# Reading the interface of a SecB minibinder

The surface at issue is a stretch of β-sheet, with a helix beside it, on the preprotein translocase subunit SecB from Pseudomonadaceae. An 81-residue minibinder is designed to cover it.

Target sequence: MNLEALQRAKDGLQIQDVFMKASSSKLAEGFDPKFDPRLESLQLELRNNPKRSYLIEGVHQGENIAIFRVEMELGARQVCPFEGEEGEEAQPDVVVQIDATFMADYVIANPELKADREALDAFAVANAGYHVWPYWREYFSSQVSRMNLPKVMLPMMQFTKASSANTAKKPE

Starting binder sequence: HKKKIFKVTLRRAVSKSWDDPDEEGEWSEEELRDEFSDLAVEFKRLFPDDFKKYSEEEIVALLMESRRENGNNVVIELDEN

Modelled complex:
Amino acid sequence: MNLEALQRAKDGLQIQDVFMKASSSKLAEGFDPKFDPRLESLQLELRNNPKRSYLIEGVHQGENIAIFRVEMELGARQVCPFEGEEGEEAQPDVVVQIDATFMADYVIANPELKADREALDAFAVANAGYHVWPYWREYFSSQVSRMNLPKVMLPMMQFTKASSANTAKKPE
Amino acid sequence: HKKKIFKVTLRRAVSKSWDDPDEEGEWSEEELRDEFSDLAVEFKRLFPDDFKKYSEEEIVALLMESRRENGNNVVIELDEN
């Protein structure tokens, strides 16, 4: 990661809005969220994907407007570990899938940032997730409740691989 | 000089999905039309004085034509006259 480029973006972008573009929440057929015997062995897998970004520019009432928008794909699924014969590839059984697409809009305060592709890309990868994550955590929790699933708390946002999220198990 | 310029720079940061294999990150025509439809709504919201008289379909057509001509640096130019 280019930390100098990231800092240039952090200095020149101001969060304006976060909103949800799309969502989906599904229980697999044959899975009972209350009584399925596999509930104790479910593993949580997370996705945090800065899919796309946009730079929107124009003039409104004589003033230049520049908006940087990041499209974030967020997801969580609960899977049963593969228990097939030794030597077979893992074939996880997905029993819960909750997905949401969020948009994060930023006003560009520093006009020079508009041409700074490296800074904007670094920011989309490194920082936009931090601004979306609290909204995603709330949405995920609400869907878990509505789907009659056991309570699962999402971890705090991390930019590393989702390995830390895969250890989200029932408290002992 | 008497033109107002509105730009959209399309960028792909990373696109990974459980359902998708690794991709080269190109925008499909369907993806572009979907995104440009959303952008047309946003143009009318962000720049209402300039776009209220345009239908969303007309704005999408302008964005698609510019995408074909200019690649990821999409531009709408409107005459003030």
């Amino acid at each position: 990661m280019n930390l100098e480029a990231l800092q240039r973006a952090k200095d020149g972008l101001q969060i304006q809005d976060v909103f949800m573009k799309a969502s989906s929440s599904k229980l697999a057929e044959g899975f009972d969220p209350k009584f399925d015997p596999r509930l104790e062995s479910l593993q949580l897998e997370l996705r945090n994907n800065p899919k796309r970004s946009y730079l929107i520019e124009g003039v409104h009432q004589g003033e230049n407007i520049a908006i940087f928008r990041v499209e974030m794909e967020l997801g969580a699924r609960q899977v049963c570990p593969f228990e097939g014969e030794e030597g077979e590839e893992a074939q996880p059984d997905v029993v819960v899938q909750i997905d949401a697409t969020f948009m994060a809009d930023y006003v560009i305060a520093n006009p020079e940032l508009k041409a700074d592709r490296e800074a904007l890309d670094a920011f989309a990868v490194a920082n936009a997730g931090y601004h979306v994550w609290p909204y995603w955590r709330e949405y995920f929790s609400s869907q878990v409740s509505r789907m009659n699933l056991p309570k699962v708390m999402l971890p705090m946002m991390q930019f590393t691989k989702a390995s830390s999220a895969n250890t989200a198990k029932k408290p002992e | 000089h008497k033109k107002k310029i509105f730009k959209v720079t399309l960028r792909r940061a990373v696109s990974k999905s459980w359902d998708d294999p690794d991709e080269e990150g190109e925008w499909s025509e369907e993806e572009l039309r979907d995104e440009f439809s959303d952008l047309a709504v946003e143009f009318k919201r962000l720049f209402p004085d300039d776009f209220k008289k345009y239908s969303e379909e007309e704005i999408v057509a302008l964005l698609m034509e510019s995408r074909r001509e200019n690649g990821n640096n999409v531009v709408i130019e409107l005459d003030e006259n």

Nothing here is measured: all structures and effects on binding are computed predictions. Each step makes one or more substitutions in the parent sequence, meaning the best design so far, and is compared with it. Substitutions are always in the binder.

## The edge of the sheet

Step 1. What does R11L do in the binder's first strand?

Result: The variant is expected to be a far stronger binder and becomes the parent sequence. With R11, the binder has no reliable placement on the target. With L11, its backbone hydrogen-bonds to that of target S53, and the leucine nestles among target S53, Y54, F68, R117 and L120. This largely nonpolar niche probably suits leucine better than arginine, which would bring a positive charge close to target R117.

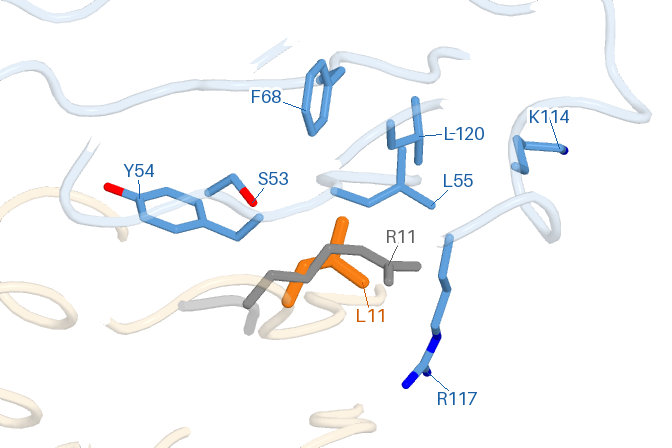
R11L, with the old side chain gray, the new one orange, and target residues including F68, R117 and L120 blue. The close-ups each come from a single predicted structure, whose polar contacts are dashed; a bond that most other predictions lack is treated as absent in the text.

Step 2. How does T9L+R12H, on the same strand, compare?

Result: A far weaker binder is expected, so the parent sequence stays. Binder T9 pairs its backbone with target L55, while binder R12 hydrogen-bonds to target P50 and S53 and forms a salt bridge with D121. The variant can no longer be placed reliably. Disrupted strand pairing is a plausible cause, but neither substitution can be blamed alone.

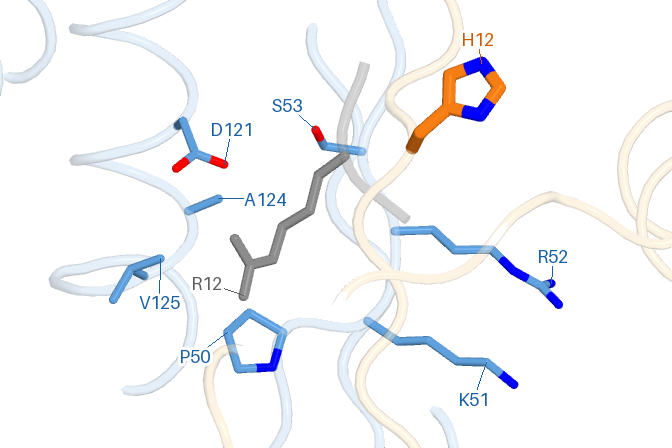
R12H laid onto the earlier design's pose, near target P50, S53 and D121.

## The helix facing target R52

Step 3. What follows from I5P+E31D, one in the strand and one in the first helix?

Result: This pair is expected to make a stronger binder, and both substitutions carry forward. Binder I5 only grazes target E57 and G58, and P5 only grazes G58. The shorter D31 keeps the salt bridge that E31 makes with target R52 and also lies against that arginine. Elsewhere, binder K4 gains contact with target V59, and binder E42 loses its packing against target R69. A closer fit at R52 may help, though the two effects cannot be separated.

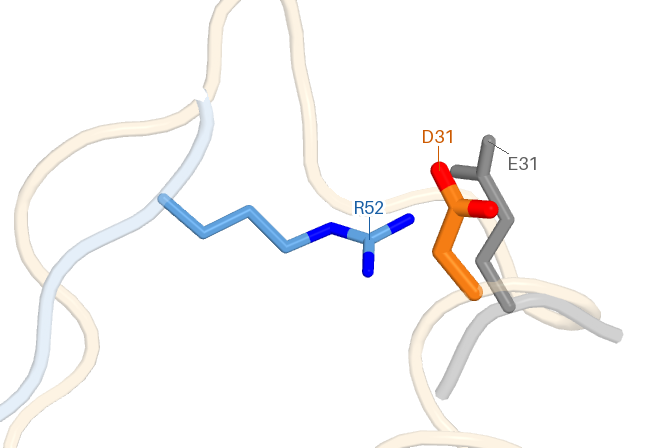
E31D beside target R52.

Step 4. What happens with E35V, one turn along the helix?

Result: The design is expected to be a stronger binder, and V35 joins the parent sequence. Binder E35 forms salt bridges with target K21 and R52 and a hydrogen bond with Y54, but sits near the like charge of E71. Valine instead rests against target R52 and Y54, while binder D34 picks up a salt bridge to R52. Nonpolar contact and less repulsion may outweigh the lost polar bonds.

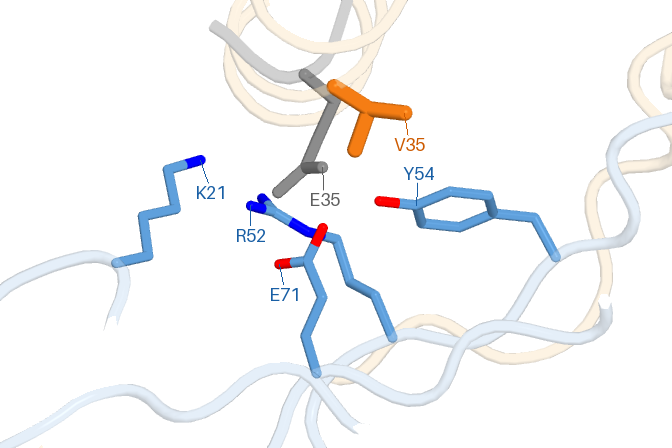
E35V with target K21, R52, Y54 and E71.

## Across the strand, loop and helix

Step 5. How does R12K+V14G fare, where the strand runs into a loop?

Result: Predicted binding is about the same, and the pair is not kept. Binder K12 retains the backbone bonds to target S53 and touches P50 and V125, but lacks arginine's hydrogen bond to P50. G14 pairs with the backbone of target K51 just as V14 does. These main-chain bonds need no particular side chain, which may explain the tolerance.

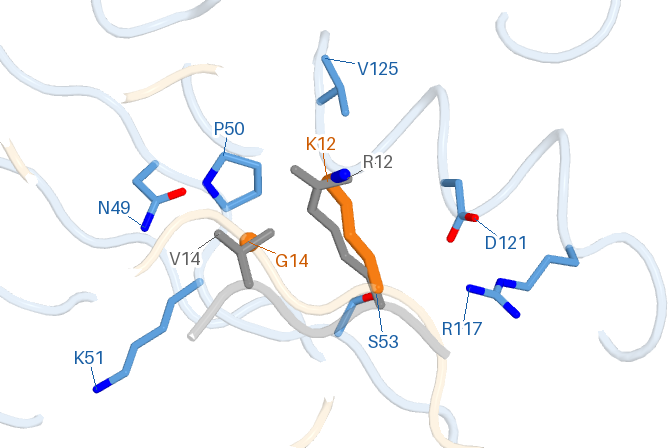
R12K+V14G near target P50, K51, S53 and V125.

Step 6. What is the effect of L39F in the helix?

Result: Phenylalanine is expected to give a weaker binder, so L39 stays. Both side chains lie against target Y54 and I56. However, binder K7 loses its packing against target E57, and binder E42 loses its salt bridge to target R69. The larger ring may shift the binder enough to loosen these other contacts.

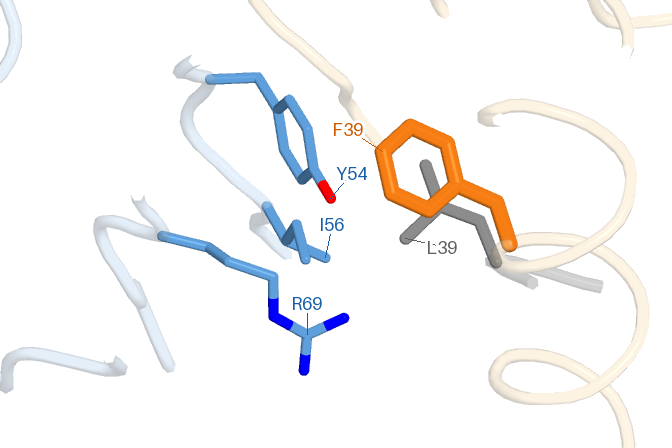
L39F with target Y54, I56 and R69.

Step 7. Back on the strand, what does L11M change?

Result: The variant is expected to be an equally good binder, more or less, and L11 remains. Methionine preserves the backbone bonds to target S53 and R117 and the contacts with F68, R117 and L120. It touches target L55 in place of Y54, while binder T9 loses its packing against L55. The niche seems to accept either hydrophobic side chain.

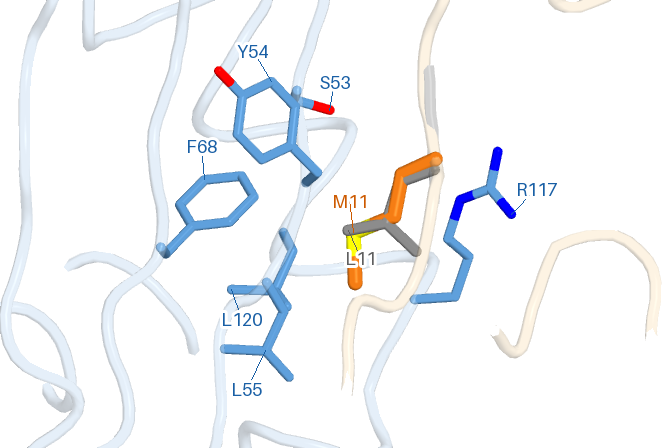
L11M among target Y54, L55, F68, R117 and L120.

Step 8. What comes of R12N+E24L, in the strand and loop?

Result: The prediction is a weaker binder, and the parent sequence stands. Binder N12 keeps the backbone bonds to target S53 and adds a hydrogen bond to D121, but gives up arginine's contacts with P50. L24 removes a negative charge near target D121 and finds no lasting partner. Binder D19 also loses its salt bridge to target R77. The P50 and R77 losses may matter, but neither substitution is tested alone.

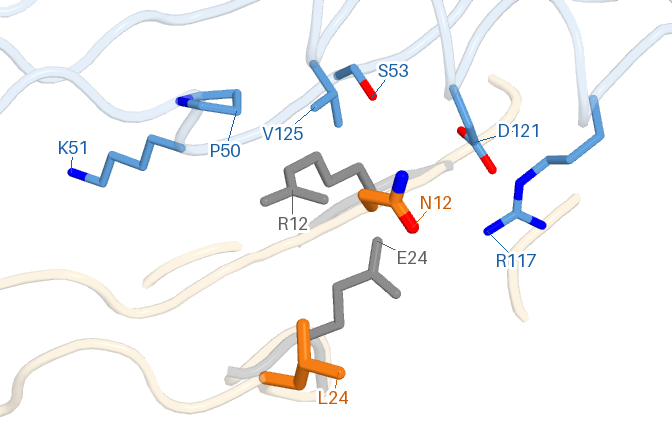
R12N+E24L near target P50, S53 and D121.

## The acidic rim

Step 9. How does the helix respond to D38I?

Result: Little change in binding is expected, so D38 stays. The aspartate forms a salt bridge with target K21 but also lies near the negative E71. Isoleucine still touches K21 while removing both attraction and repulsion, which may roughly cancel.

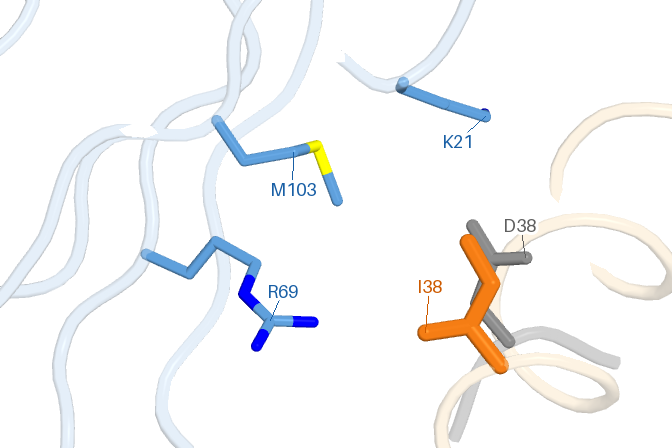
D38I with target K21, R69 and M103.

Step 10. What if D34E lengthens a nearby acid?

Result: The variant is expected to be neither a stronger nor a weaker binder, and is set aside. Binder D34 forms salt bridges with target K21 and R52, close to E71. E34 keeps only the bridge to R52, so again a favorable and an unfavorable charge pairing disappear together.

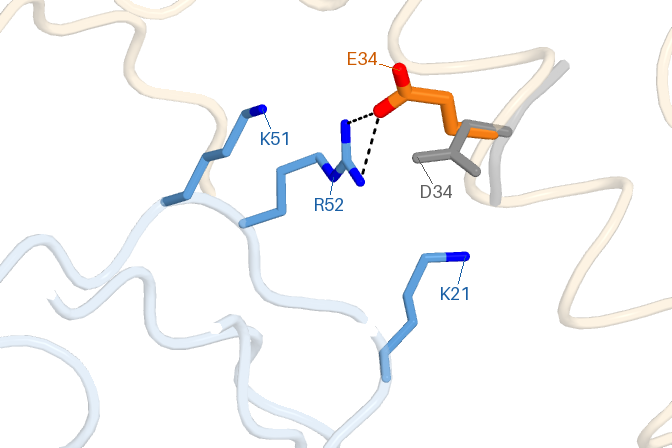
D34E near target K21, K51 and R52.

Step 11. What does the same exchange do in the loop, as D22E?

Result: Predicted binding holds about level, and D22 remains. The aspartate only brushes target R47 and N49, and the glutamate makes no persistent contact. There appears to be little interaction to lose.

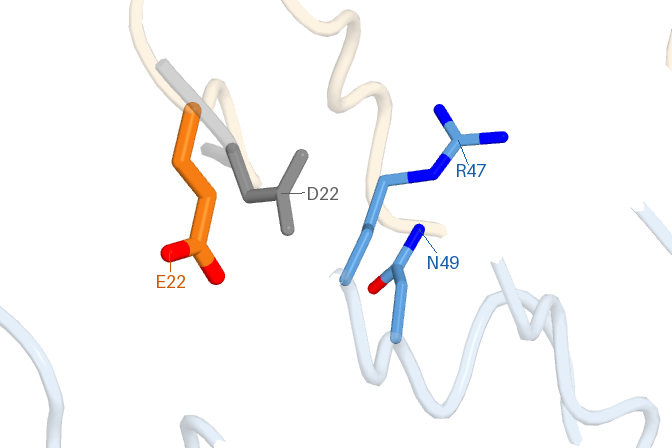
D22E beside target R47 and N49.

Step 12. How does E24Q, further along the loop, compare?

Result: A binder of similar strength is expected, leaving the parent sequence unchanged. Glutamine removes the like-charge pairing of binder E24 with target D121 but makes no stable contact of its own. That repulsion probably costs little.

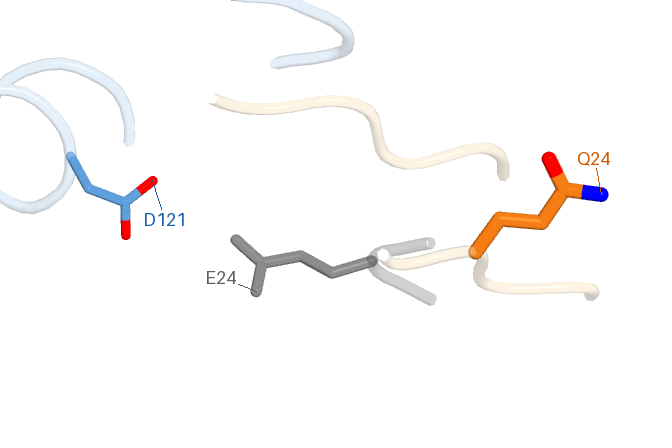
E24Q with target D121.

Step 13. What happens when D34W puts a large ring on the helix?

Result: Modelled binding is much the same, and D34 stays. Tryptophan trades the salt bridges to target K21 and R52 for packing against both, and hydrogen-bonds to E71. Binder D38 gains a salt bridge to target R69, while binder V35 and F47 lose contact with target R52 and I65, respectively. Gains and losses seem to balance.

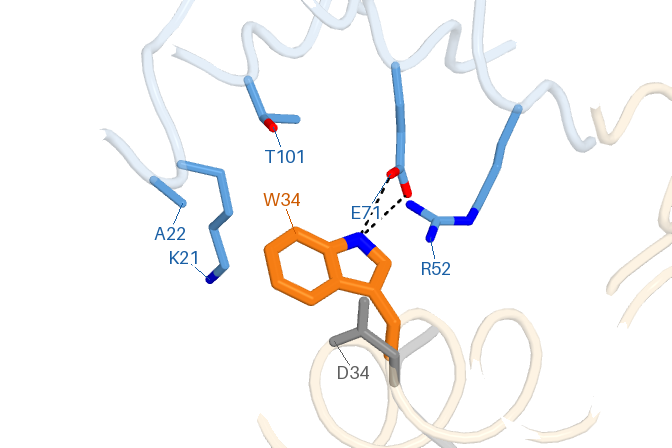
D34W among target K21, R52 and E71.

## The ends of the strand and the adjoining loop

Step 14. What does R12P do to the strand?

Result: The variant is expected to be a weaker binder and is dropped. Arginine's bonds to target P50 and S53 vanish, and proline makes no lasting contact. Next door, binder L11 loses its contact with target Y54 and its backbone bond to R117. Proline has no backbone NH to donate, which probably interrupts the strand pairing.

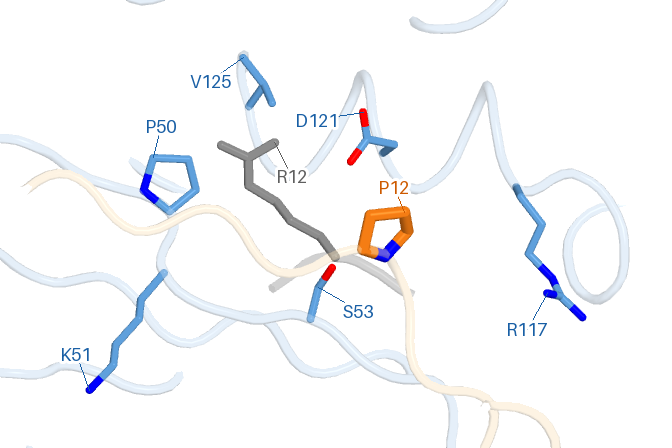
R12P near target P50, S53 and R117.

Step 15. How does R12F fare at the same position?

Result: This binder is expected to be about as strong as the parent sequence, which keeps R12. Phenylalanine cannot make arginine's hydrogen bond to target P50, but it retains backbone pairing with S53 and lies across P50, K51, R52, S53 and A124. The broader contact may compensate, so a positive charge seems unnecessary here.

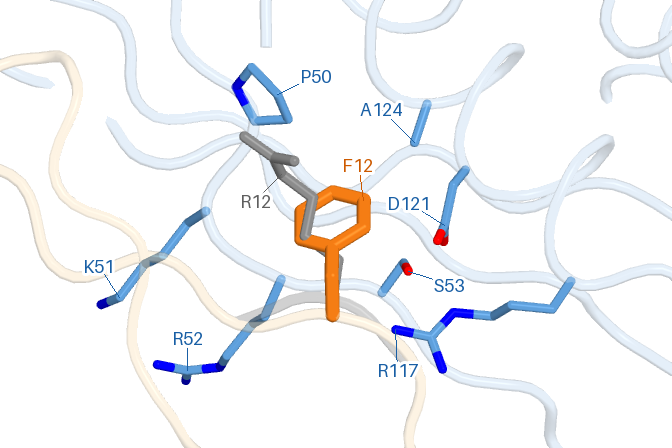
R12F with target P50, K51, R52, S53 and A124.

Step 16. What follows from F6L+D22Y, in the strand and loop?

Result: No clear change in binding is predicted, and neither substitution is kept. Binder F6 rests on target G58, whereas L6 only skims E57 and G58. Y22 swaps faint contacts with target R47 and N49 for packing against P50, and binder W27 and L39 lose contact with target Y54. The substitutions could offset each other or each matter little.

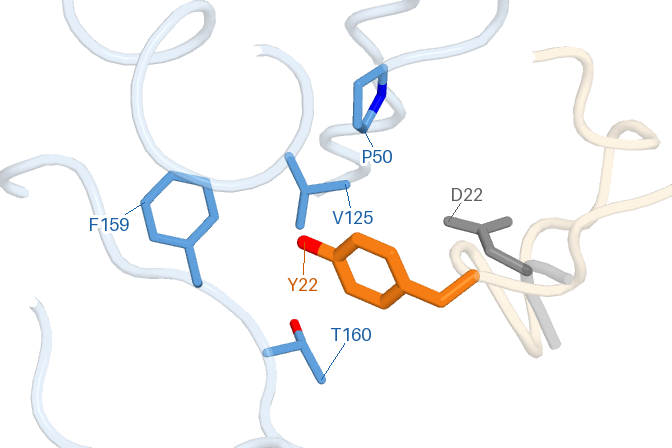
D22Y with the old binder laid onto the new pose, near target P50, V125, F159 and T160.

## The whole interface

The best design in the series carries I5P+R11L+E31D+E35V. It is expected to be a far stronger binder than the start, and its interface is predicted with confidence.

Final binder sequence: HKKKPFKVTLLRAVSKSWDDPDEEGEWSEEDLRDVFSDLAVEFKRLFPDDFKKYSEEEIVALLMESRRENGNNVVIELDEN

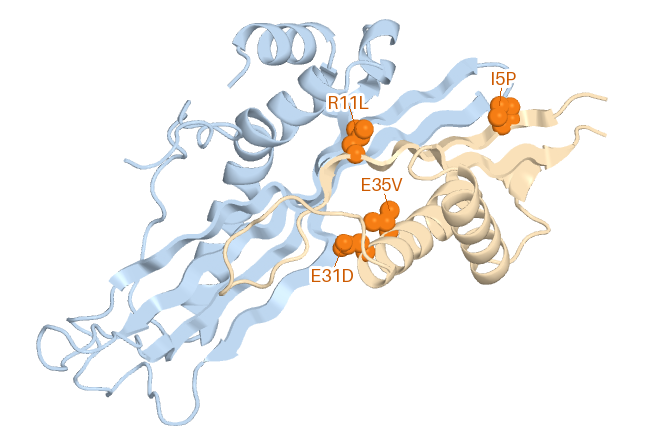
The final complex, with the target pale blue, the binder pale orange and side chains that differ from the start as orange spheres.

The predictions favor a binder that extends the target's sheet, with binder K7, T9, L11, R12 and V14 pairing along the backbone from target E57 to K51. Position 11 is the clearest anchor, calling for a hydrophobic side chain such as leucine or methionine. Position 12 accepts arginine, phenylalanine or, alongside V14G, lysine, all of which touch target P50 while pairing with S53.

On the binder's helix, the predictions favor valine at 35 and leucine at 39 against target Y54. An acid at 31 meets target R52, though D31 is tested only together with P5. Binder positions 22, 24, 34 and 38 tolerate the single substitutions tried, while W18, W27 and F47 supply aromatic contacts whose importance is untested.

The choices to avoid, on these predictions, are arginine at 11, proline at 12, phenylalanine at 39, and the pairs T9L+R12H and R12N+E24L.